Biochemist: The target is an Fe(3+)-transporting ATPase from Paenibacillaceae: MGEIRVANVTKFYGGERRADVKALDCVSLRWQEGESLALMGGSGSGKSTLARLILGLERPDTGDIRLDGISLAGLRFRAWRPYRKVLQGVFQDASGTLNPRLSAYRNMEEALLNLTHMTRRERRREIDGLMERFHLDRDLLRVPVRELSGGQQRRLSLIRALSVRPRYLVLDEVLSGLDTVSADAVLATLADYRDSYGCSYLLITHDAYNAYRLADRCLLLEGGRLAAEATRLERMQAAVRT

The starting binder is: MSKKEEELEALFAEIQDLITAAQRKVYARGFKDKAEQREAERLAAMFHRLMQFDSVKLFRELVKDLKELGKQ

Backbone model:
């Protein structure tokens, strides 16, 4: 059984004119395969910084991040390249994640072309199957990306990441700005996908209700430090009060 | 290692450093400015391209875009 382990990770963003800013301060956590986590905290708590470090987009200043015992912190592009298939990320900005010069289909297909050995027929089948599971009309695949709603763009970004069949998916504020009905639909589909095909989620959110819907555990990040771990029941109680 | 792979290695390392530099500016200003929110959204789009592509042309474009972002 696989895992992602963050061990004593610190990240500084201290500016040239400012005192050192610890975006993360000796953070440790364990994300086991088969487990979905929520990472909560306010703006500036370090949640997105941790996401970028796990995904290899930046390097930690100290500490290490390991996937199945293999360090990701010192990974060169050649070694990091195959981990993009194992470990995918979807970020908050749906309007900027799709290439407006390409059809929706081509936007979905690019990850498959770069990260898998699927044939053209296999790529079409995978994309069509995910469109159906996410309740999107396949006719949308021919539509220019700029004509898609925010909710449609979010679902397509998720489909693109899931199409390579990752073991782990980091979801960085992907529900922010959606109305409650749209957010519930995305959460339900993600839960159904996990139950049907597997995939371990790390949901980064400030919304306890969304964390309750998707995650097995909730971790609270405050001032760049892990402050608390909440059970599912504690998340339900917090969501009711707020 | 091919010349393409060597260039991708160098560009990847530079992109990681530029992302950290861009994030330093975001942290120096705080998180309340709407202009900084749009900057974070642009960075997220760049992260996505990095996660999905490995062409030299696209990595050079990312370096250019990240450097331009850092000048603002």
């Amino acid at each position: 059984m696989g895992e992602i382990r963050v061990a004593n990770v610190t990240k500084f963003y201290g500016g040239e004119r400012r005192a050192d800013v610890k975006a993360l301060d000796c953070v440790s956590l364990r994300w086991q395969e088969g487990e979905s986590l929520a990472l909560m905290g306010g703006s500036g708590s370090g949640k997105s910084t941790l996401a970028r470090l796990i995904l290899g987009l930046e390097r930690p200043d100290t500490g290490d991040i390991r996937l199945d015992g293999i360090s990701l912190a010192g990974l060169r592009f050649r070694a990091w390249r195959p981990y993009r298939k194992v470990l995918q990320g979807v970020f908050q900005d749906a309007s900027g994640t799709l290439n407006p010069r390409l059809s929706a289909y081509r936007n979905m297909e690019e990850a498959l072309l770069n990260l898998t050995h699927m044939t053209r027929r296999e790529r079409r089948r995978e994309i069509d199957g995910l469109m159906e599971r996410f309740h999107l009309d396949r006719d949308l695949l021919r539509v220019p990306v700029r004509e898609l709603s925010g909710g449609q763009q979010r679902r397509l970004s998720l489909i693109r990441a899931l199409s390579v069949r990752p073991r782990y998916l980091v979801l960085d504020e992907v529900l922010s700005g959606l109305d409650t009905v749209s957010a519930d639909a995305v959460l339900a589909t993600l839960a159904d996908y996990r139950d049907s095909y597997g995939c371990s989620y790390l949901l980064i959110t400030h919304d306890a209700y969304n964390a309750y819907r998707l995650a097995d555990r909730c971790l609270l990040l405050e001032g760049g430090r892990l402050a608390a771990e909440a059970t599912r029941l504690e998340r339900m109680q917090a969501a009711v009060r707020t | 290692m091919s010349k393409k792979e060597e260039e991708l290695e160098a560009l990847f390392a530079e992109i990681q450093d530029l992302i950290t530099a861009a994030q330093r500016k975001v942290y120096a200003r705080g998180f309340k400015d709407k202009a900084e929110q749009r900057e974070a959204e642009r960075l997220a789009a760049m992260f996505h391209r990095l996660m999905q592509f490995d062409s030299v042309k696209l990595f050079r474009e990312l370096v250019k875009d990240l450097k331009e972002l850092g000048k603002q």

Structural biologist: All the structures and outcomes here are computed predictions, with no confirmation by experiment.

Biochemist: The first design makes replacements E9W and Q23P in the binder's first helix. E9 hydrogen-bonds to the backbone of target F77 and R78, and Q23 to target R52. What happens?

Structural biologist: It comes out far behind in the prediction, with no reliable placement on the target. Proline may disrupt the helix and tryptophan cannot mimic a carboxylate, but either could be responsible.

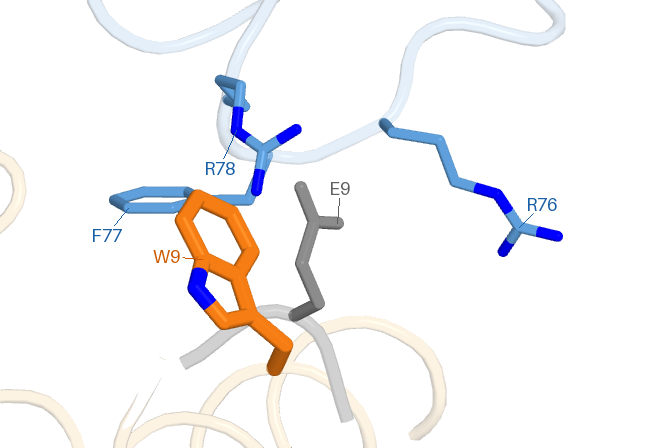
E9W, overlaid on the earlier pose near target R76, F77 and R78, with the old side chain gray, the new one orange and target residues blue. In every panel, a dashed line is a polar contact in that particular model; a bond that most other predictions lack is treated as absent in the text.

Biochemist: What about T20S with F47I? T20 hydrogen-bonds to target K11 and E58, while F47, in the second helix, rests against target R52, L57 and F91.

Structural biologist: This design draws level with the parent sequence, which stays. Serine keeps both hydrogen bonds and isoleucine the same neighbors, so a hydroxyl and a smaller hydrophobic group seem sufficient.

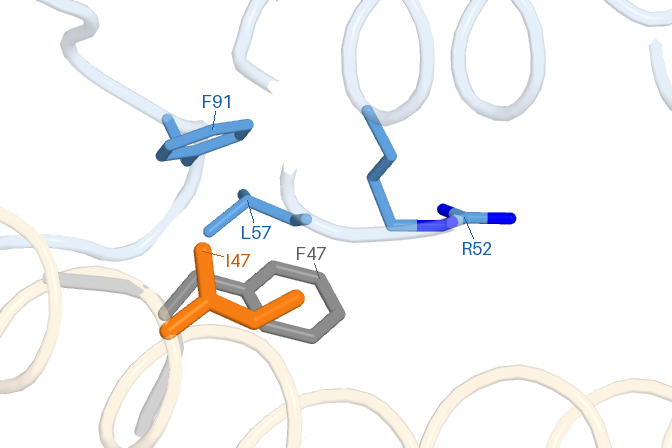
F47I beside target R52, L57 and F91.

Biochemist: Next are E9M and Q16D. E9 holds that target backbone, and Q16 hydrogen-bonds to target R59 and the G56 backbone.

Structural biologist: The pair falls far behind, and its pose is too uncertain to interpret. Methionine lacks the carboxylate, and aspartate may be too short or unwelcome near target E58; their effects cannot be separated.

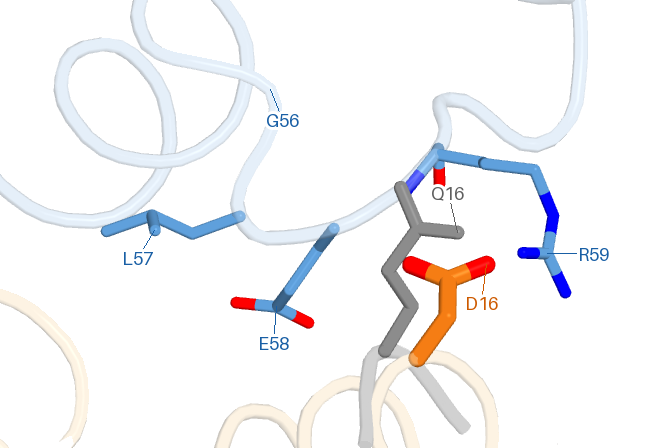
Q16D, overlaid on the earlier pose near target G56, L57, E58 and R59.

Biochemist: And R24T, where arginine leans on target Y13?

Structural biologist: The prediction hardly moves, so the replacement is left out. Threonine touches target Y13 and G14, suggesting that the long, charged side chain is dispensable.

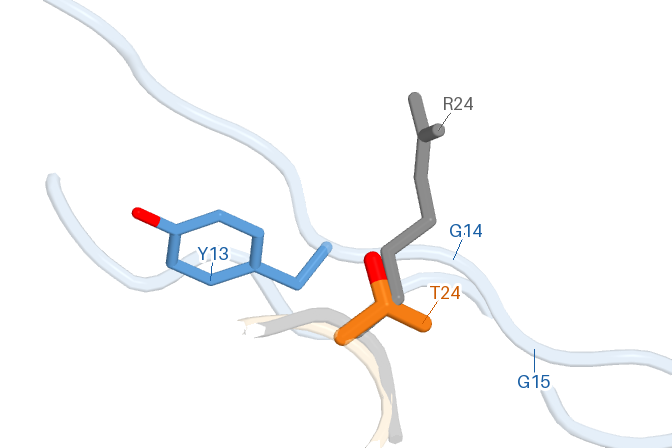
R24T with target Y13, G14 and G15.

Biochemist: I19 sits against target L57 and E58. How does I19K fare?

Structural biologist: It comes out plainly behind. Lysine hydrogen-bonds to the target L57 backbone, but the pose shifts and binder L8 and F12 lose aromatic partners. A polar bond seems a poor substitute for isoleucine's fit.

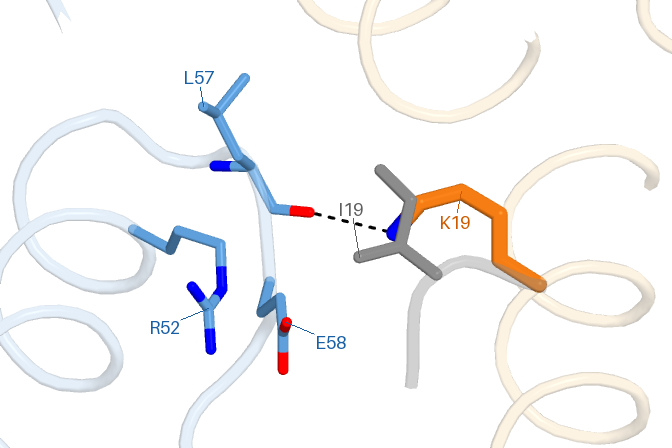
I19K near target R52, L57 and E58.

Biochemist: What does M51P do? This second-helix methionine nestles among target L55, L57, W80 and R84.

Structural biologist: That design also finishes behind. The binder shifts, and proline retains only R84 of those partners. It probably leaves the hydrophobic patch uncovered and may strain the helix.

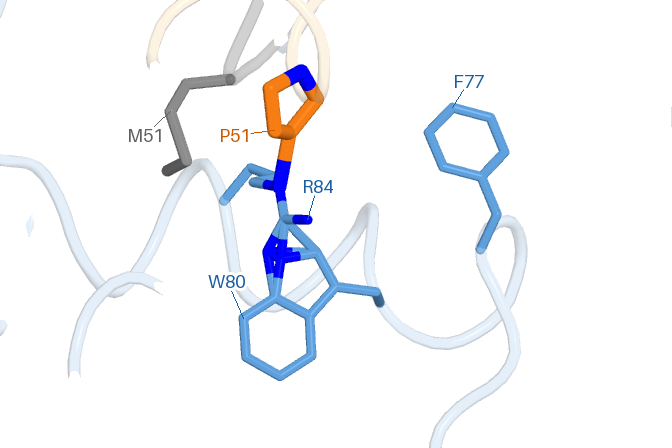
M51P near target F77, W80 and R84, with the old binder overlaid on the new pose.

Biochemist: Now take E9D with A13M. E9 bonds to the backbone of target F77 and R78, while A13 just grazes target R59.

Structural biologist: Together they come out ahead in the prediction and become the parent sequence. Aspartate preserves the backbone bonds and adds a salt bridge to target R78, while methionine reaches target R76. Either could help on this arginine-rich surface.

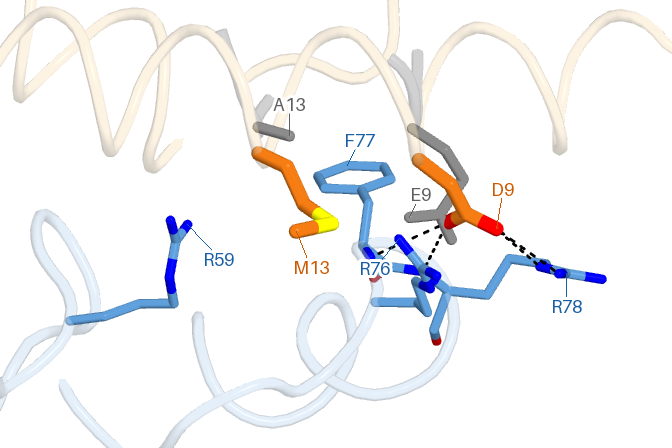
E9D and A13M with target R59, R76, F77 and R78.

Biochemist: L8 touches target F77. What about L8H?

Structural biologist: It is neither ahead nor behind, and leucine stays. Histidine meets the same ring, which apparently accepts either partner.

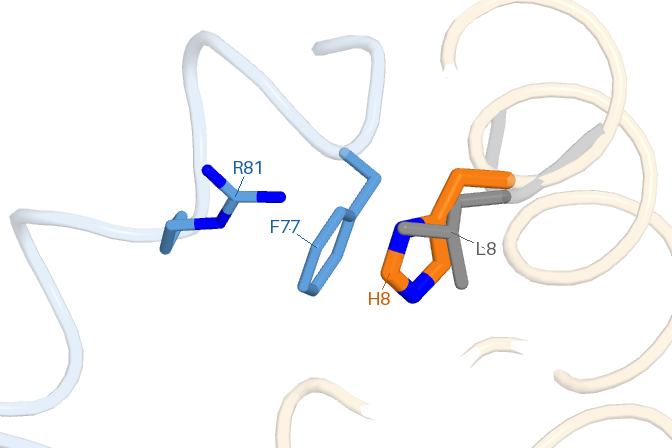
L8H near target F77 and R81.

Biochemist: Then come D9E and A40Q. D9 bridges to target R78, and A40, in the second helix, only brushes target D93.

Structural biologist: The result is a tie, leaving the parent sequence unchanged. Glutamate keeps the backbone bonds and pairs with target R76, while glutamine finds no lasting partner. Either acid seems to serve, hinting that M13 contributed to the earlier gain.

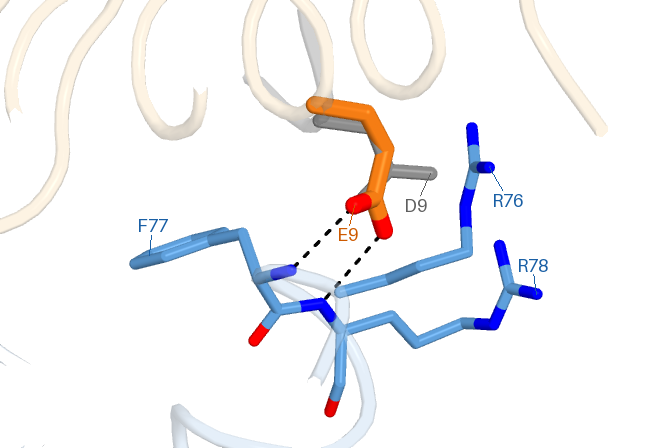
D9E beside target R76, F77 and R78.

Biochemist: How about Q23F with E41R? Q23 lies against target Y13 and hydrogen-bonds to target R52. E41, in the second helix, sits near the like-charged target D93.

Structural biologist: This design pulls ahead, and both replacements carry forward. Phenylalanine lies against Y13 and R52, arginine touches target Q92 and D93, and binder E36 gains a salt bridge to R52. Aromatic packing and relief of charge repulsion are both plausible causes.

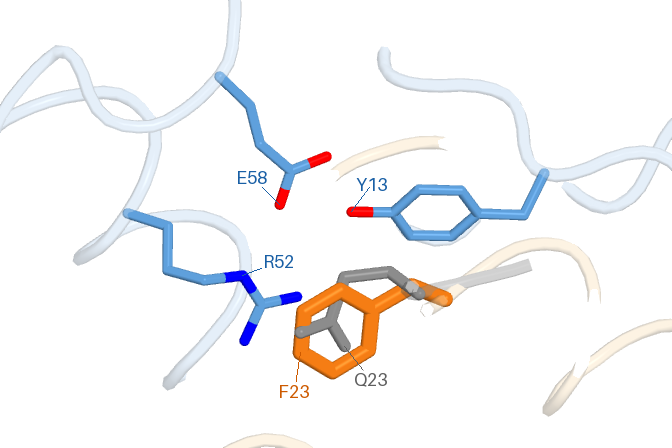
Q23F with target Y13, R52 and E58.

Biochemist: Next, M1Y and F47D. The terminal M1 touches target R78, and F47 contacts target R52, L57 and F91.

Structural biologist: They land far behind, although both residues keep their neighbors. Burying a charge against leucine and phenylalanine is the likely cost, given that isoleucine is tolerated at 47, but tyrosine may contribute.

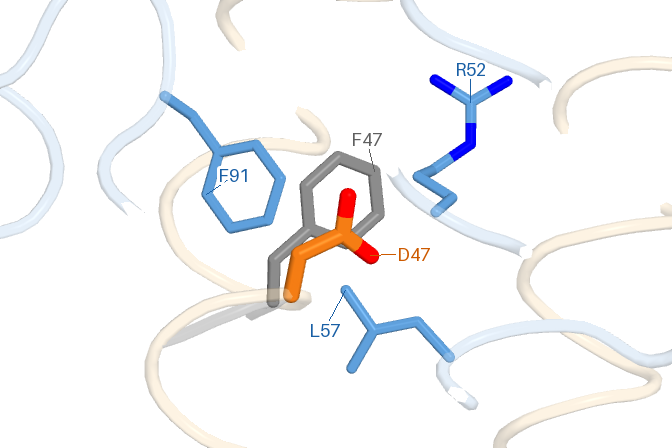
F47D among target R52, L57 and F91.

Biochemist: And I19L with T20K? I19 contacts target L57 and E58, and T20 hydrogen-bonds to target K11 and E58.

Structural biologist: The prediction puts this far behind the parent sequence. Leucine has no stable contact, while lysine bridges to target D61 but loses both hydrogen bonds and approaches the positive K11. Lost packing and repulsion may both matter.

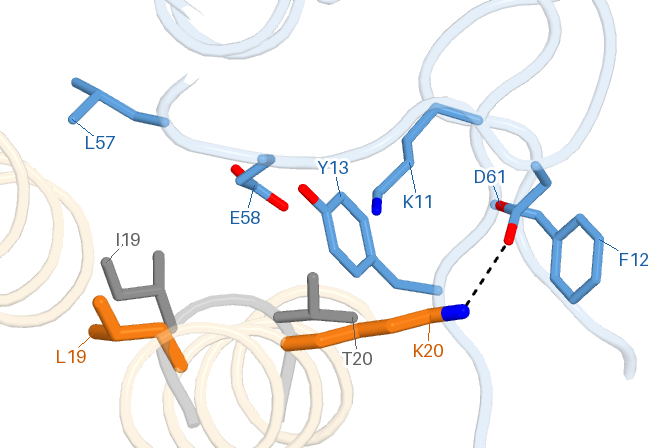
T20K and I19L near target K11, F12, Y13, L57, E58 and D61.

Biochemist: Binder F12 rests on target R76, F77 and W80. What does F12L give?

Structural biologist: It holds even and is not adopted. Leucine keeps only W80, so a smaller hydrophobic contact may be enough.

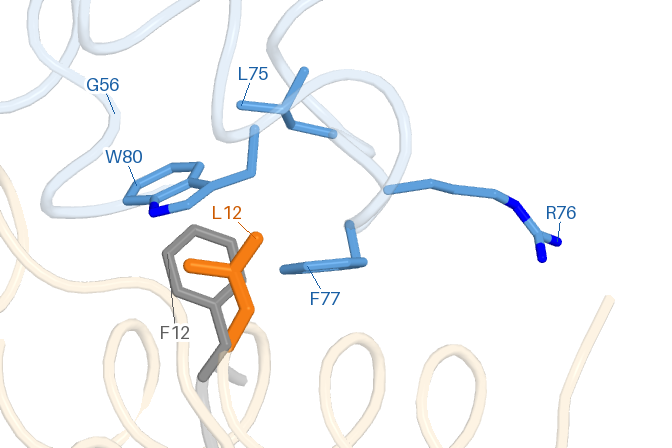
F12L near target G56, L75, R76, F77 and W80.

Biochemist: Consider M13W with I19W. M13 now only skims target R59, and I19 lies against target L57 and E58.

Structural biologist: The design comes out behind. W13 reaches target R59, G74 and R76, and W19 touches target R52 and hydrogen-bonds to E58. However, binder T20 loses its bond to E58, so the added bulk may displace useful contacts.

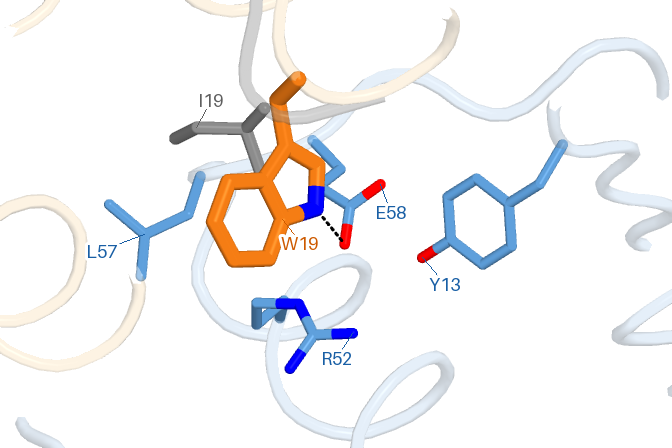
I19W with target Y13, R52, L57 and E58.

Biochemist: What of E5Q and Q16L? E5 currently forms a salt bridge with target R81, and Q16 hydrogen-bonds to target G56 and R59.

Structural biologist: They come out level, so the parent sequence stands. Glutamine touches target R78, and leucine lies against target L57 and R59. Hydrophobic contact may compensate for the lost polar bonds.

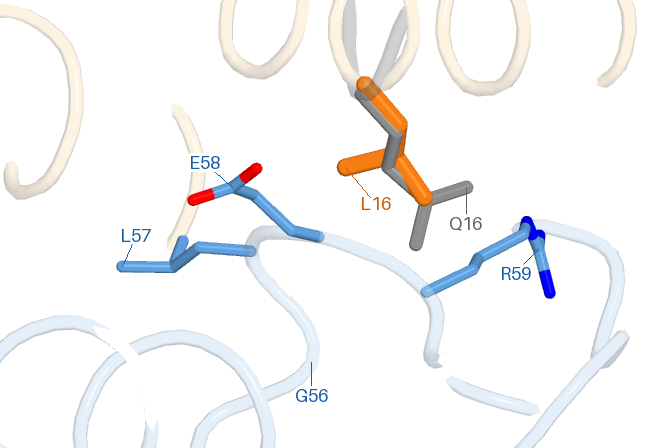
Q16L near target G56, L57, E58 and R59.

Biochemist: D54, in the loop after the second helix, touches target F77 and forms salt bridges with target R81 and R84. How does D54E do?

Structural biologist: It comes out ahead in the prediction and is kept. Both salt bridges survive as the pose shifts, bringing binder A45 against target F91 and binder M46 against target T97. The extra methylene may let the second helix settle differently while preserving those charge pairs.

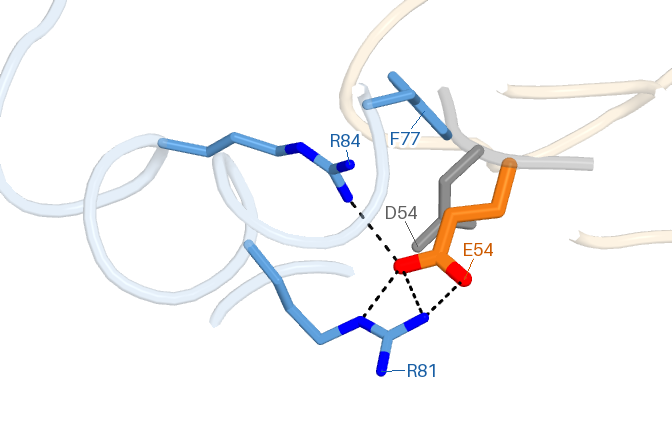
D54E with target F77, R81 and R84.

Biochemist: Which design is best overall?

Structural biologist: The one carrying E9D, A13M, Q23F, E41R and D54E, which finishes far ahead of the start with a confidently predicted interface: MSKKEEELDALFMEIQDLITAAFRKVYARGFKDKAEQREARRLAAMFHRLMQFESVKLFRELVKDLKELGKQ

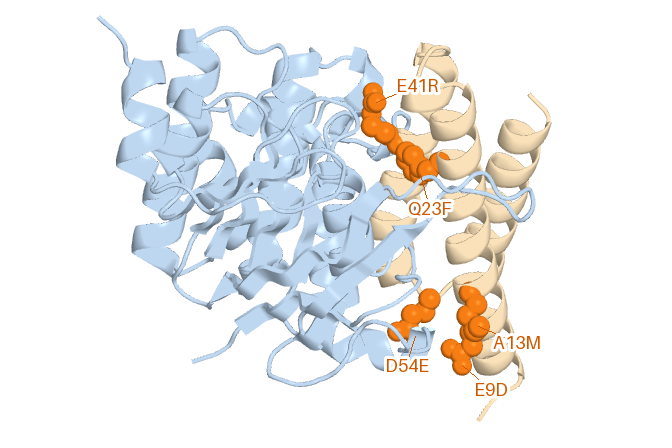
The final complex, with the target pale blue, the binder pale orange and side chains that differ from the start as orange spheres.

Biochemist: So what does this target want from a binder?

Structural biologist: The predictions favor acids facing its arginine-rich stretch: aspartate or glutamate at binder position 9 for the backbone of target F77 and R78, and glutamate at 54 for target R81 and R84. They favor hydrophobic residues at 12 and 51 against target W80 and at 47 against target L57, with isoleucine at 19 and a small hydroxyl at 20 by target K11 and E58. Phenylalanine at 23 against target Y13, arginine at 41 and methionine at 13 have support only from paired replacements. Binder positions 8 and 24 appear tolerant, and 16 accepts leucine.

They disfavor lysine at 19 and proline at 51. With less certainty, because these changes come in pairs, they also argue against losing the acid at 9, proline at 23, aspartate at 16 or 47, lysine at 20 and tryptophans at 13 and 19.